# A helical minibinder against an archaeal SCP2 domain

The starting design was a 68-residue minibinder with three helices, two of which lay against the SCP2 sterol-binding domain-containing protein of a Nitrososphaeria archaeon.

Target: MMISELLSILKKIVEDVNSDYVTKKILPSESLVIELRATDDGSVYYVEIGGNGLRILDKFEGQPESIIISNSENLVKLLKGELDPVKAFFFGKVKVEGSLDIAYILHERFKDYQRVRRL

Starting design: MPEELERVYEESDAEEQEIMDEFLDDVFKLRIAFLKRYPGREPEFEALADRLLYPFLRALRRFRRRRQ

The predicted pose of the binder on its target:
């Protein structure tokens, strides 16, 4: 079965975060769900964030904390760290319904993680 | 407005981009704080933010023209 690039990258990130103690500690302690909506092929992914890691959910019937809407290419770039979430929001590369708290928390903590690793 | 902001950013030099980066980060933080207090009022924040971003862009364009 062929897996879309977006799903493949999402699975890789989940594996990397869940296997890395320092990166897992960056996550919020309270779990929340975000929805990733790819406008070009209509795919929808639910990611549970926090508690003790990341998890891709097969289905979710609740209200996601936020819904991040963009084409697959921009979603892949965001997940790979090739697109700054602040610029993506203001330059109109992504549309966000609900809270941006988790995106900002991860963005700031990712910058701190990179700084520490360089030293 | 998003397209105009991106064009200004792409045409800016590294020092100007650093200023824009810091400004956009601050506005992003303001959005987070605003929506915690006023959930579901994204359009109202967007209107407020536009009143801050547009004069900032005009100022940057004015500085660039004078340097060229």
């Amino acid at each position: 079965m062929m897996i879309s690039e977006l799903l493949s990258i999402l699975k890789k990130i989940v594996e990397d975060v869940n296997s890395d103690y320092v990166t897992k500690k960056i996550l919020p302690s309270e779990s929340l769900v975000i929805e990733l909506r790819a406008t070009d092929d209509g795919s929808v992914y639910y990611v549970e964030i926090g508690g003790n890691g990341l998890r891709i959910l097969d289905k979710f019937e609740g209200q996601p904390e936020s819904i991040i809407i963009s084409n697959s290419e921009n979603l892949v770039k965001l997940l790979k760290g090739e697109l700054d979430p602040v610029k993506a929001f203001f330059f109109g590369k992504v549309k966000v319904e609900g809270s941006l708290d988790i995106a900002y928390i991860l963005h700031e903590r990712f910058k701190d993680y990179q700084r520490v690793r360089r030293l | 407005m998003p397209e105009e902001l991106e064009r200004v950013y792409e045409e800016s030099d590294a020092e100007e981009q650093e200023i824009m980066d810091e400004f956009l980060d601050d506005v992003f933080k303001l959005r987070i704080a605003f929506l915690k207090r006023y959930p579901g009022r994204e359009p109202e924040f967007e209107a407020l933010a536009d009143r801050l971003l547009y004069p900032f862009l005009r100022a940057l364009r004015r500085f660039r023209r004078r340097r060229q």

Residues numbered above 68 always belong to the target here, and the rest to the binder. Helix 1 gathered around the target's Phe91, while helix 2 ran across Phe89, Phe90, Leu100 and Tyr104. Salt bridges joined Glu6 to Lys93 and Asp21 to Lys87.

All structures and binding effects were computed, not measured, and could be mistaken. Each trial was compared with the parent sequence, the best design up to that point.

## Trial 1: Y9L+E46R

The binder's Tyr9 lay against the target's Lys87 and Phe91, while Glu46 had no stable contact. Y9L+E46R left a much weaker predicted binder, with no reliable pose. Leucine may have covered those neighbours less well than a broad ring, although the charge reversal could also have mattered.

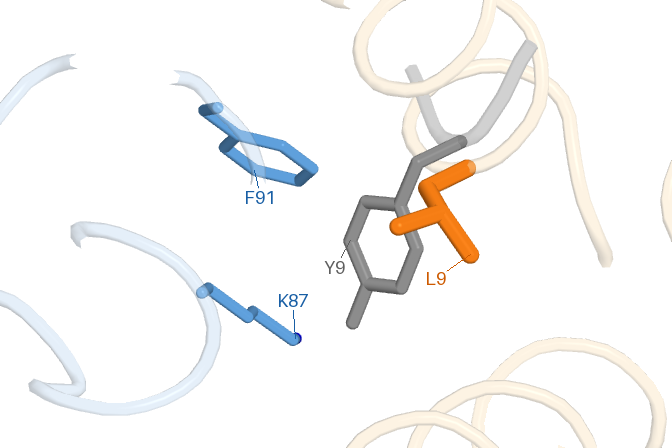
Y9L beside Lys87 and Phe91, with the old side chain gray, the new one orange and target residues blue. Dashes in these pictures mark polar contacts in a single prediction; only those that persist from model to model count as bonds in the text.

## Trial 2: E6K+D25G+R31A+E46N

Glu6 touched Phe91 and paired with Lys93, Asp25 sat near the like-charged Glu108, Arg31 rested on Phe89 and Leu100, and Glu46 was free. With these replacements introduced, predicted affinity held steady. Lys6 kept only Phe91, the other new residues merely grazed the target, and Lys29 left Tyr104. A new hydrogen bond from Tyr9 to Lys87, and relief of the repulsion, may have compensated.

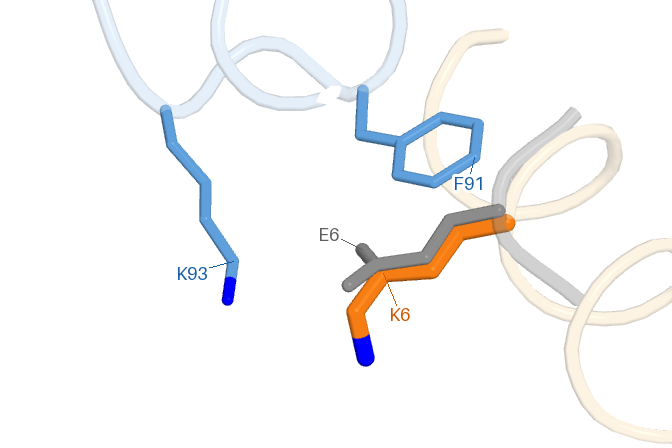
E6K beside the target's Phe91 and Lys93.

## Trial 3: E6A+Y9R+D21E+R31Q

Glu6 and Asp21 made the salt bridges, Tyr9 covered Lys87 and Phe91, and Arg31 met Phe89 and Leu100. These replacements severely undermined the modelled interaction, and the binder could not be placed with confidence. Arginine would plausibly repel Lys87, but its effect was not isolated.

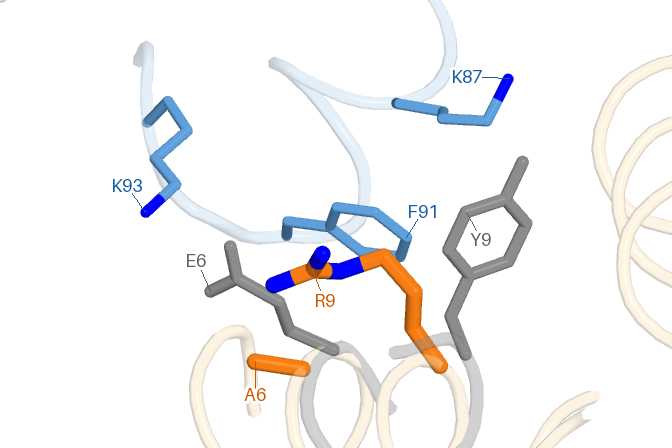
Y9R and E6A laid onto the parent's pose, near Lys87, Phe91 and Lys93.

## Trial 4: V27L+E46D

Val27 leaned on the target's Phe90, and Glu46 lacked a steady partner. This pair tended to leave predicted binding alone. Leu27 kept the contact and Asp46 made none, suggesting that either aliphatic side chain served against Phe90.

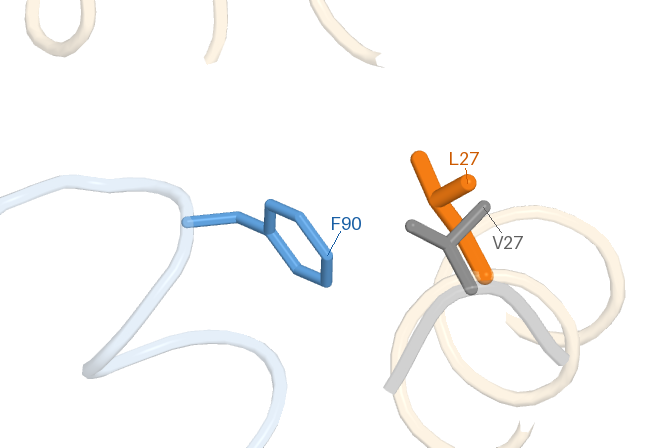
V27L beside the target's Phe90.

## Trial 5: P2I+D25E

Pro2 touched Phe91, and Asp25 lay near Glu108. With P2I+D25E in place, computed binding stayed level. Ile2 and Leu24 both lost Phe91, while Glu25 remained near the same negative charge. Those contacts with Phe91 were apparently dispensable.

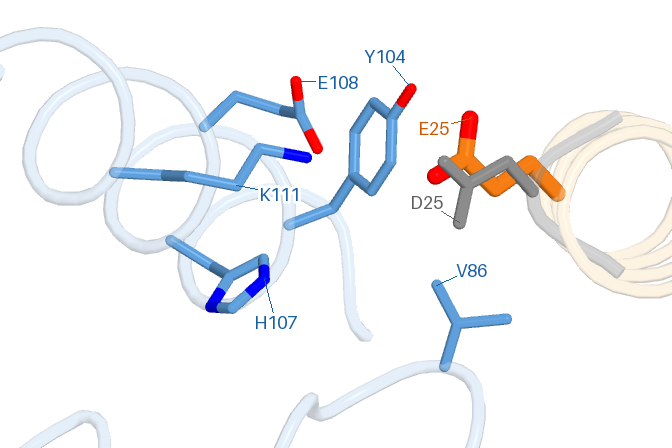
D25E among the target's Val86, Tyr104, His107, Glu108 and Lys111.

## Trial 6: D25E+F28V+K29D+L53Q

Phe28 reached across Val86, Phe89, Phe90, Leu100 and Tyr104. Lys29 also lay on Tyr104, Asp25 was near Glu108, and Leu53 was outside the interface. The replacements left a weaker predicted binder. Val28 gave up Phe89 and Tyr104, Asp29 disengaged, Glu25 only brushed Val86 and Tyr104, and Leu24 lost Phe91. Leaving Tyr104 so exposed was a plausible cost.

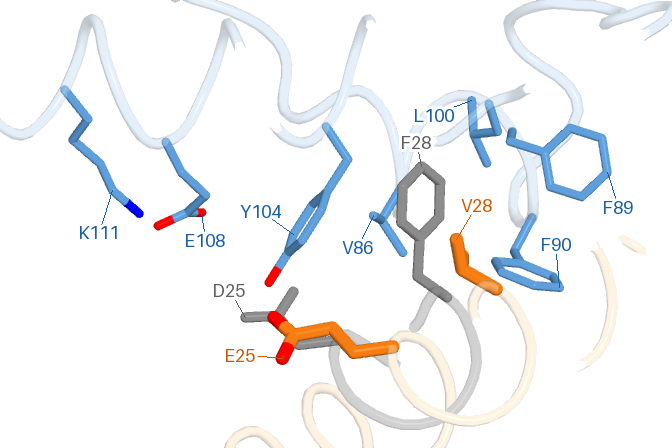
F28V and D25E near Val86, Phe89, Phe90, Leu100 and Tyr104.

## Trial 7: P2M+E6K+D25Q+F28L

Pro2 and Glu6 flanked Phe91, with Glu6 also bridging to Lys93; Asp25 neighboured Glu108, and Phe28 spanned the hydrophobic patch. With these replacements introduced, predicted affinity fell. Met2 added Phe90, Gln25 met Val86, and Tyr9 hydrogen-bonded to Lys87. Losing the salt bridge, together with Leu28's failure to reach Val86 and Phe89, may have outweighed those gains.

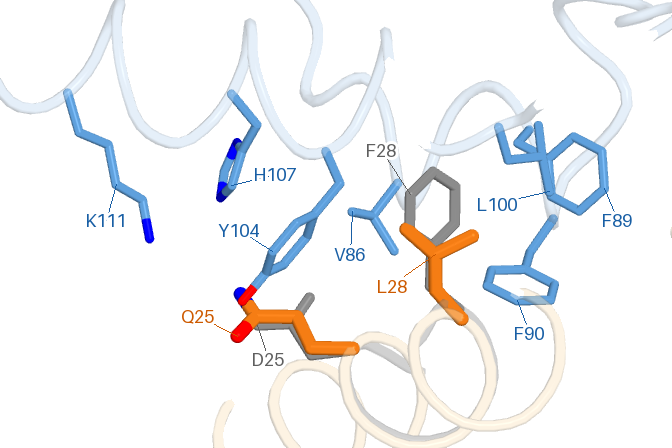
F28L and D25Q near Val86, Phe89, Phe90, Leu100 and Tyr104.

## Trial 8: P2F+E42A

Pro2 rested on Phe91, and Glu42 grazed the target's Gly98. Due to P2F+E42A, the modelled interaction was undermined. Ala42 lost its faint contact, but Phe2 spread over Phe90, Phe91 and Gly92, so the contacts did not explain the decline.

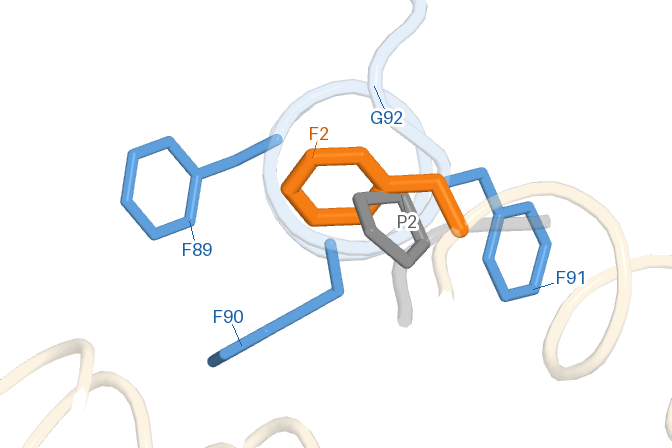
P2F beside the target's Phe89, Phe90, Phe91 and Gly92.

## Trial 9: E6K+L24F+K36L+L53S

Glu6 paired with Lys93, Leu24 nestled against Phe90 and Phe91, Lys36 just reached Asp101, and Leu53 had no target partner. This combination tended to worsen predicted binding greatly, and no dependable pose emerged. Phe24 may have crowded the target's rings, or Ser53 may have loosened the binder's own fold.

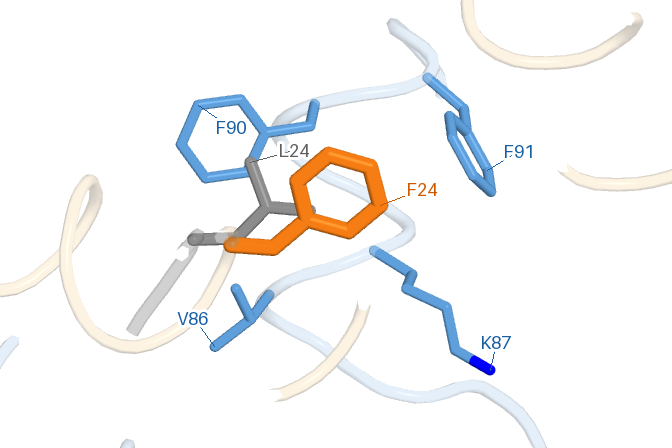
L24F among the target's Val86, Lys87, Phe90 and Phe91.

## Trial 10: P2E+Y9R+F28L+I32L

Pro2 and Tyr9 contacted Phe91, Tyr9 also met Lys87, Phe28 covered the hydrophobic patch, and Ile32 touched Asp101 and Tyr104. With these replacements in place, computed binding fell steeply and the pose became uncertain. Y9R, shared with trial 3, was again a suspect.

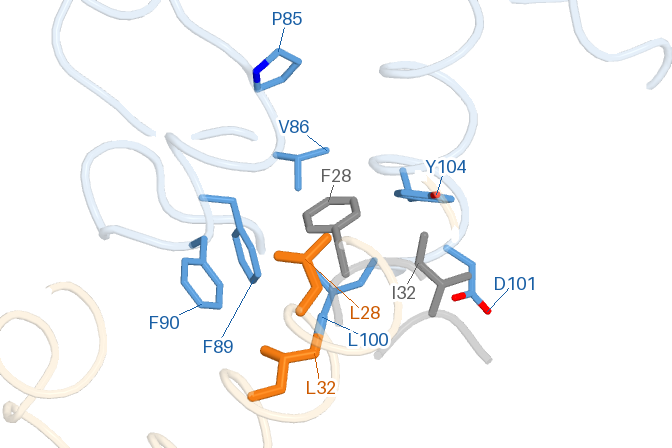
F28L and I32L near Phe89, Phe90, Leu100, Asp101 and Tyr104.

## Trial 11: L5F+K29A

Leu5 sat on Phe91 and Lys29 on Tyr104. L5F+K29A left the binder weaker in the prediction. Phe5 retained Phe91, Ala29 fell short of the target, and Asp25 approached the like-charged Asp84. That repulsion or the bulkier Phe5 may have contributed, since trial 2 had tolerated losing Lys29's contact.

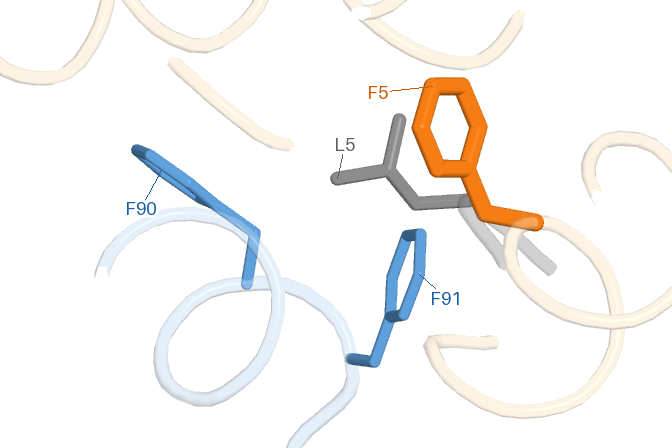
L5F beside the target's Phe90 and Phe91.

## Trial 12: E4L+D25E+R31K+F63W

Asp25 lay near Glu108 and Arg31 on Phe89 and Leu100; Glu4 and Phe63 had no steady target contacts. With these replacements introduced, predicted affinity rose, and the variant became the parent sequence. Glu25, though still near Glu108, lay against Tyr104 and hydrogen-bonded to it. Lys31 kept arginine's partners, Lys36 settled onto Asp101, and Leu4 and Trp63 stayed outside the interface. Glutamate's longer reach probably helped, but only in this context, since trials 5 and 6 produced no such bond.

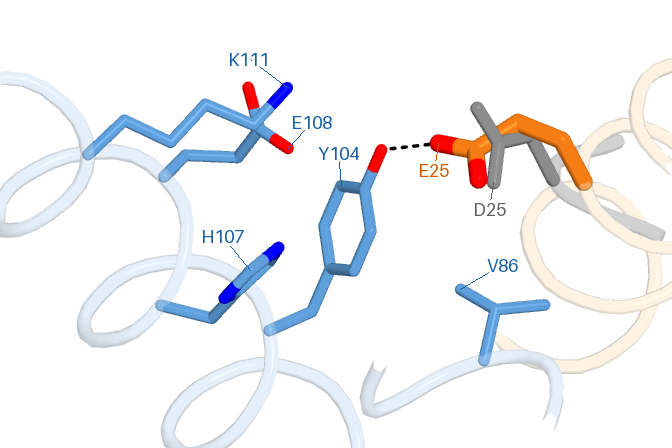
D25E among the target's Val86, Tyr104, His107, Glu108 and Lys111.

## Trial 13: P2E+V27L

In the new parent sequence, Pro2 still touched Phe91 and Val27 touched Phe90. P2E+V27L left the modelled interaction essentially undisturbed and was not retained. Glu2 met Phe91 and Gly92, and Leu27 kept Phe90. Position 2 was presumably exposed enough to accept a charge.

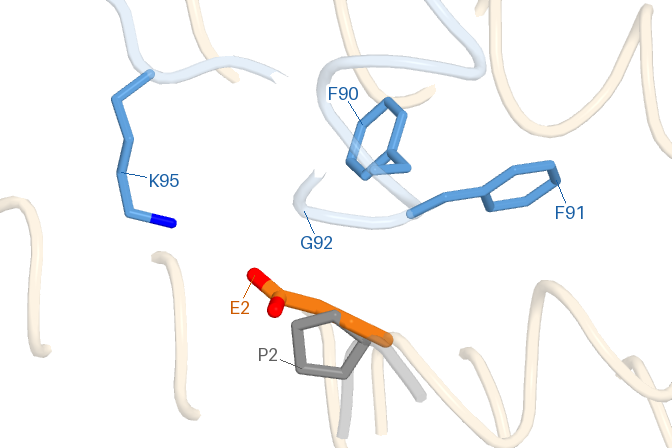
P2E beside the target's Phe90, Phe91, Gly92 and Lys95.

## Trial 14: Y9E+E25D+K29E+K31D

Tyr9 covered Lys87 and Phe91, Glu25 and Lys29 held Tyr104, and Lys31 lay on Phe89 and Leu100. These replacements tended to worsen predicted binding drastically, leaving no trustworthy pose. Carboxylates probably made poor cover for hydrophobic surface, and could have been repelled by Asp101 and Glu108.

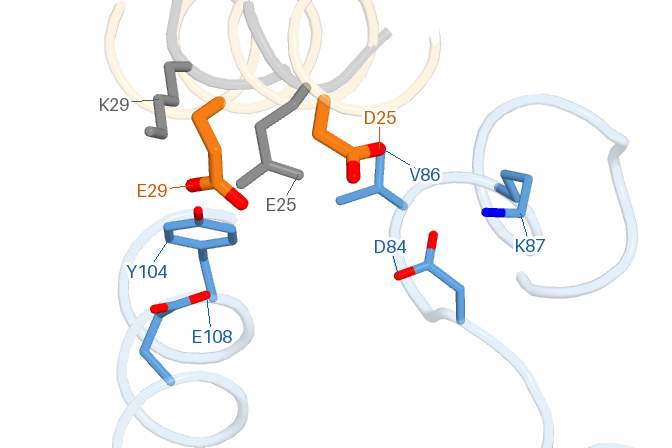
E25D and K29E laid onto the parent's pose, near Asp84, Tyr104 and Glu108.

## Trial 15: P2G+L24D+K29M+K36L

Pro2 touched Phe91, Leu24 Phe90 and Lys29 Tyr104, while Lys36 now formed a salt bridge with Asp101. With these replacements in place, computed binding dropped sharply and no convincing complex formed. Pressing an aspartate against Phe90 was likely costly, and leucine could not pair with Asp101.

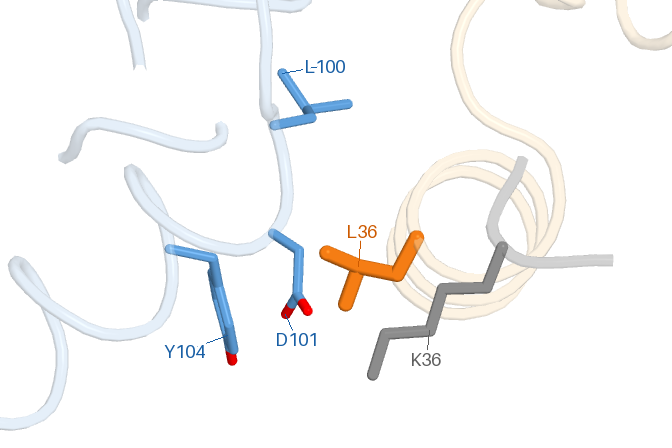
K36L laid onto the parent's pose, near Leu100, Asp101 and Tyr104.

## Trial 16: P2R+E6Q+Y9F+F28T

Pro2, Glu6 and Tyr9 surrounded Phe91, with Glu6 also engaging Lys93 and Tyr9 Lys87; Phe28 occupied the hydrophobic patch. The replacements left a far weaker predicted binder, without a reliable pose. Losing the charge at position 6 and the hydroxyl at 9, while making 28 polar, may have been too much together.

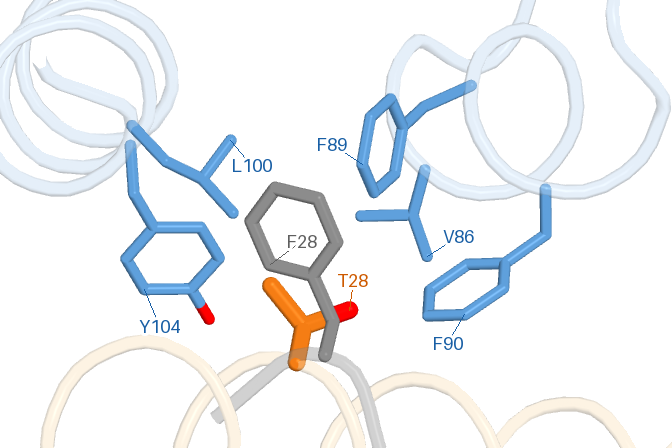
F28T among the target's Val86, Phe89, Phe90, Leu100 and Tyr104.

## Trial 17: F28V+P55G

Phe28 contacted Val86, Phe89, Phe90, Leu100 and Tyr104, while Pro55 lay in helix 3, off the interface. With F28V+P55G introduced, predicted affinity rose, and both passed into the parent sequence. Val28 touched only Phe90 and Tyr104, and Lys31 lost Phe89, but Glu25 gained a salt bridge to Lys111. The smaller side chain may have let helix 2 resettle with Tyr104 still covered, unlike in trial 6. Removing proline could also have relaxed helix 3, so neither replacement could take sole credit.

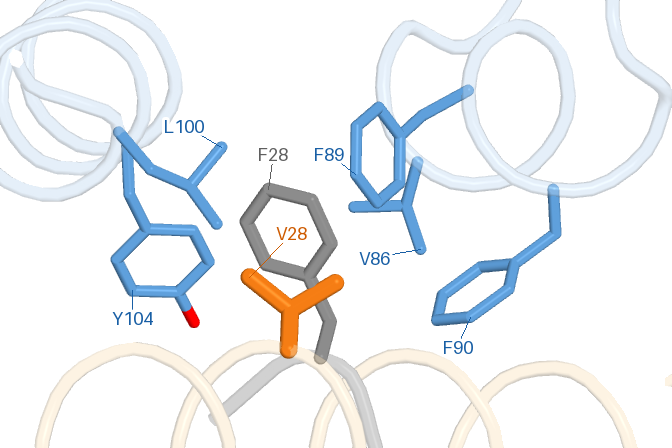
F28V among the target's Val86, Phe89, Phe90, Leu100 and Tyr104.

## Trial 18: P2M+E6K+Y9R+V27W

Pro2, Glu6 and Tyr9 bordered Phe91, Glu6 paired with Lys93, Tyr9 now hydrogen-bonded to Lys87, and Val27 met Phe90. Due to these replacements, the modelled interaction was badly undermined and its geometry became uncertain. Lys6 and Arg9 would have faced the target's lysines, and tryptophan may have been too bulky at 27.

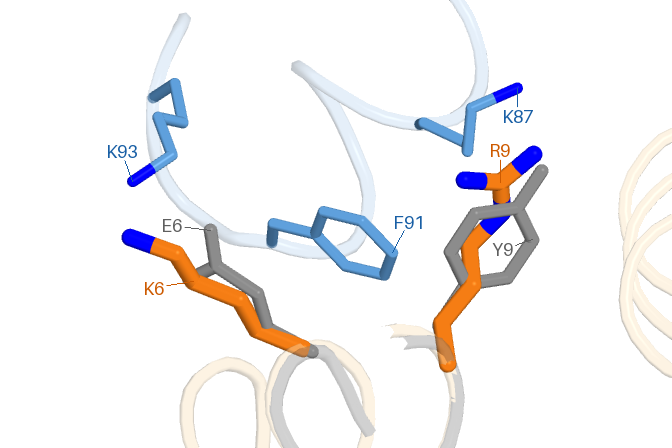
Y9R and E6K laid onto the parent's pose, near Lys87, Phe91 and Lys93.

## The final design

The best design came from trial 17 and carried E4L+D25E+F28V+R31K+P55G+F63W. Its interface was modelled with confidence, and its predicted binding was far better than the starting design's.

Final design: MPELLERVYEESDAEEQEIMDEFLEDVVKLKIAFLKRYPGREPEFEALADRLLYGFLRALRRWRRRRQ

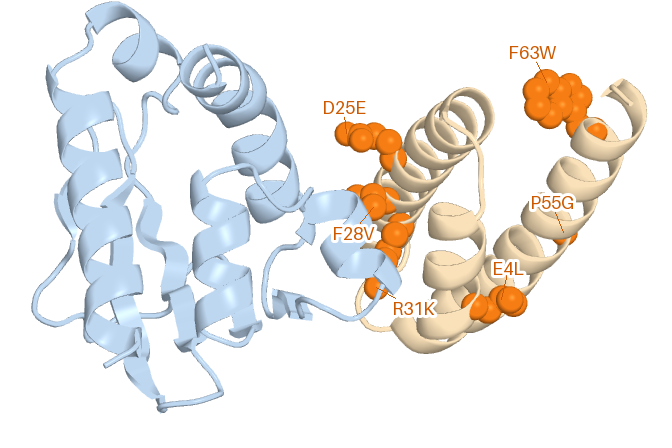
The final complex, with the target pale blue, the binder pale orange and side chains differing from the start as orange spheres.

## What this target wants

The predictions favored hydrophobic cover for the target's Phe90, Phe91, Leu100 and Tyr104, supplied by the binder's Leu5, Tyr9, Leu24, Val27, Val28 and Ile32, with help from the long side chains of Lys29 and Lys31. Tyrosine suited position 9, where it could both pack and hydrogen-bond; every variant lacking it lost a reliable pose, though none changed it alone. Position 27 accepted valine or leucine, and valine at 28 succeeded in only one setting.

Around that patch, the predictions favored complementary charges: Glu6 for Lys93, Asp21 for Lys87, Lys36 for Asp101, and Glu25 for Lys111 and the hydroxyl of Tyr104. The Glu6 bridge could be spared in one combination, and position 2 tolerated isoleucine or glutamate.

They disfavored combinations placing arginine at 9, acids at 24, 29 or 31, or aromatic bulk at 2, 5, 24 or 27. Well-placed, moderately sized side chains generally fared better than bigger ones.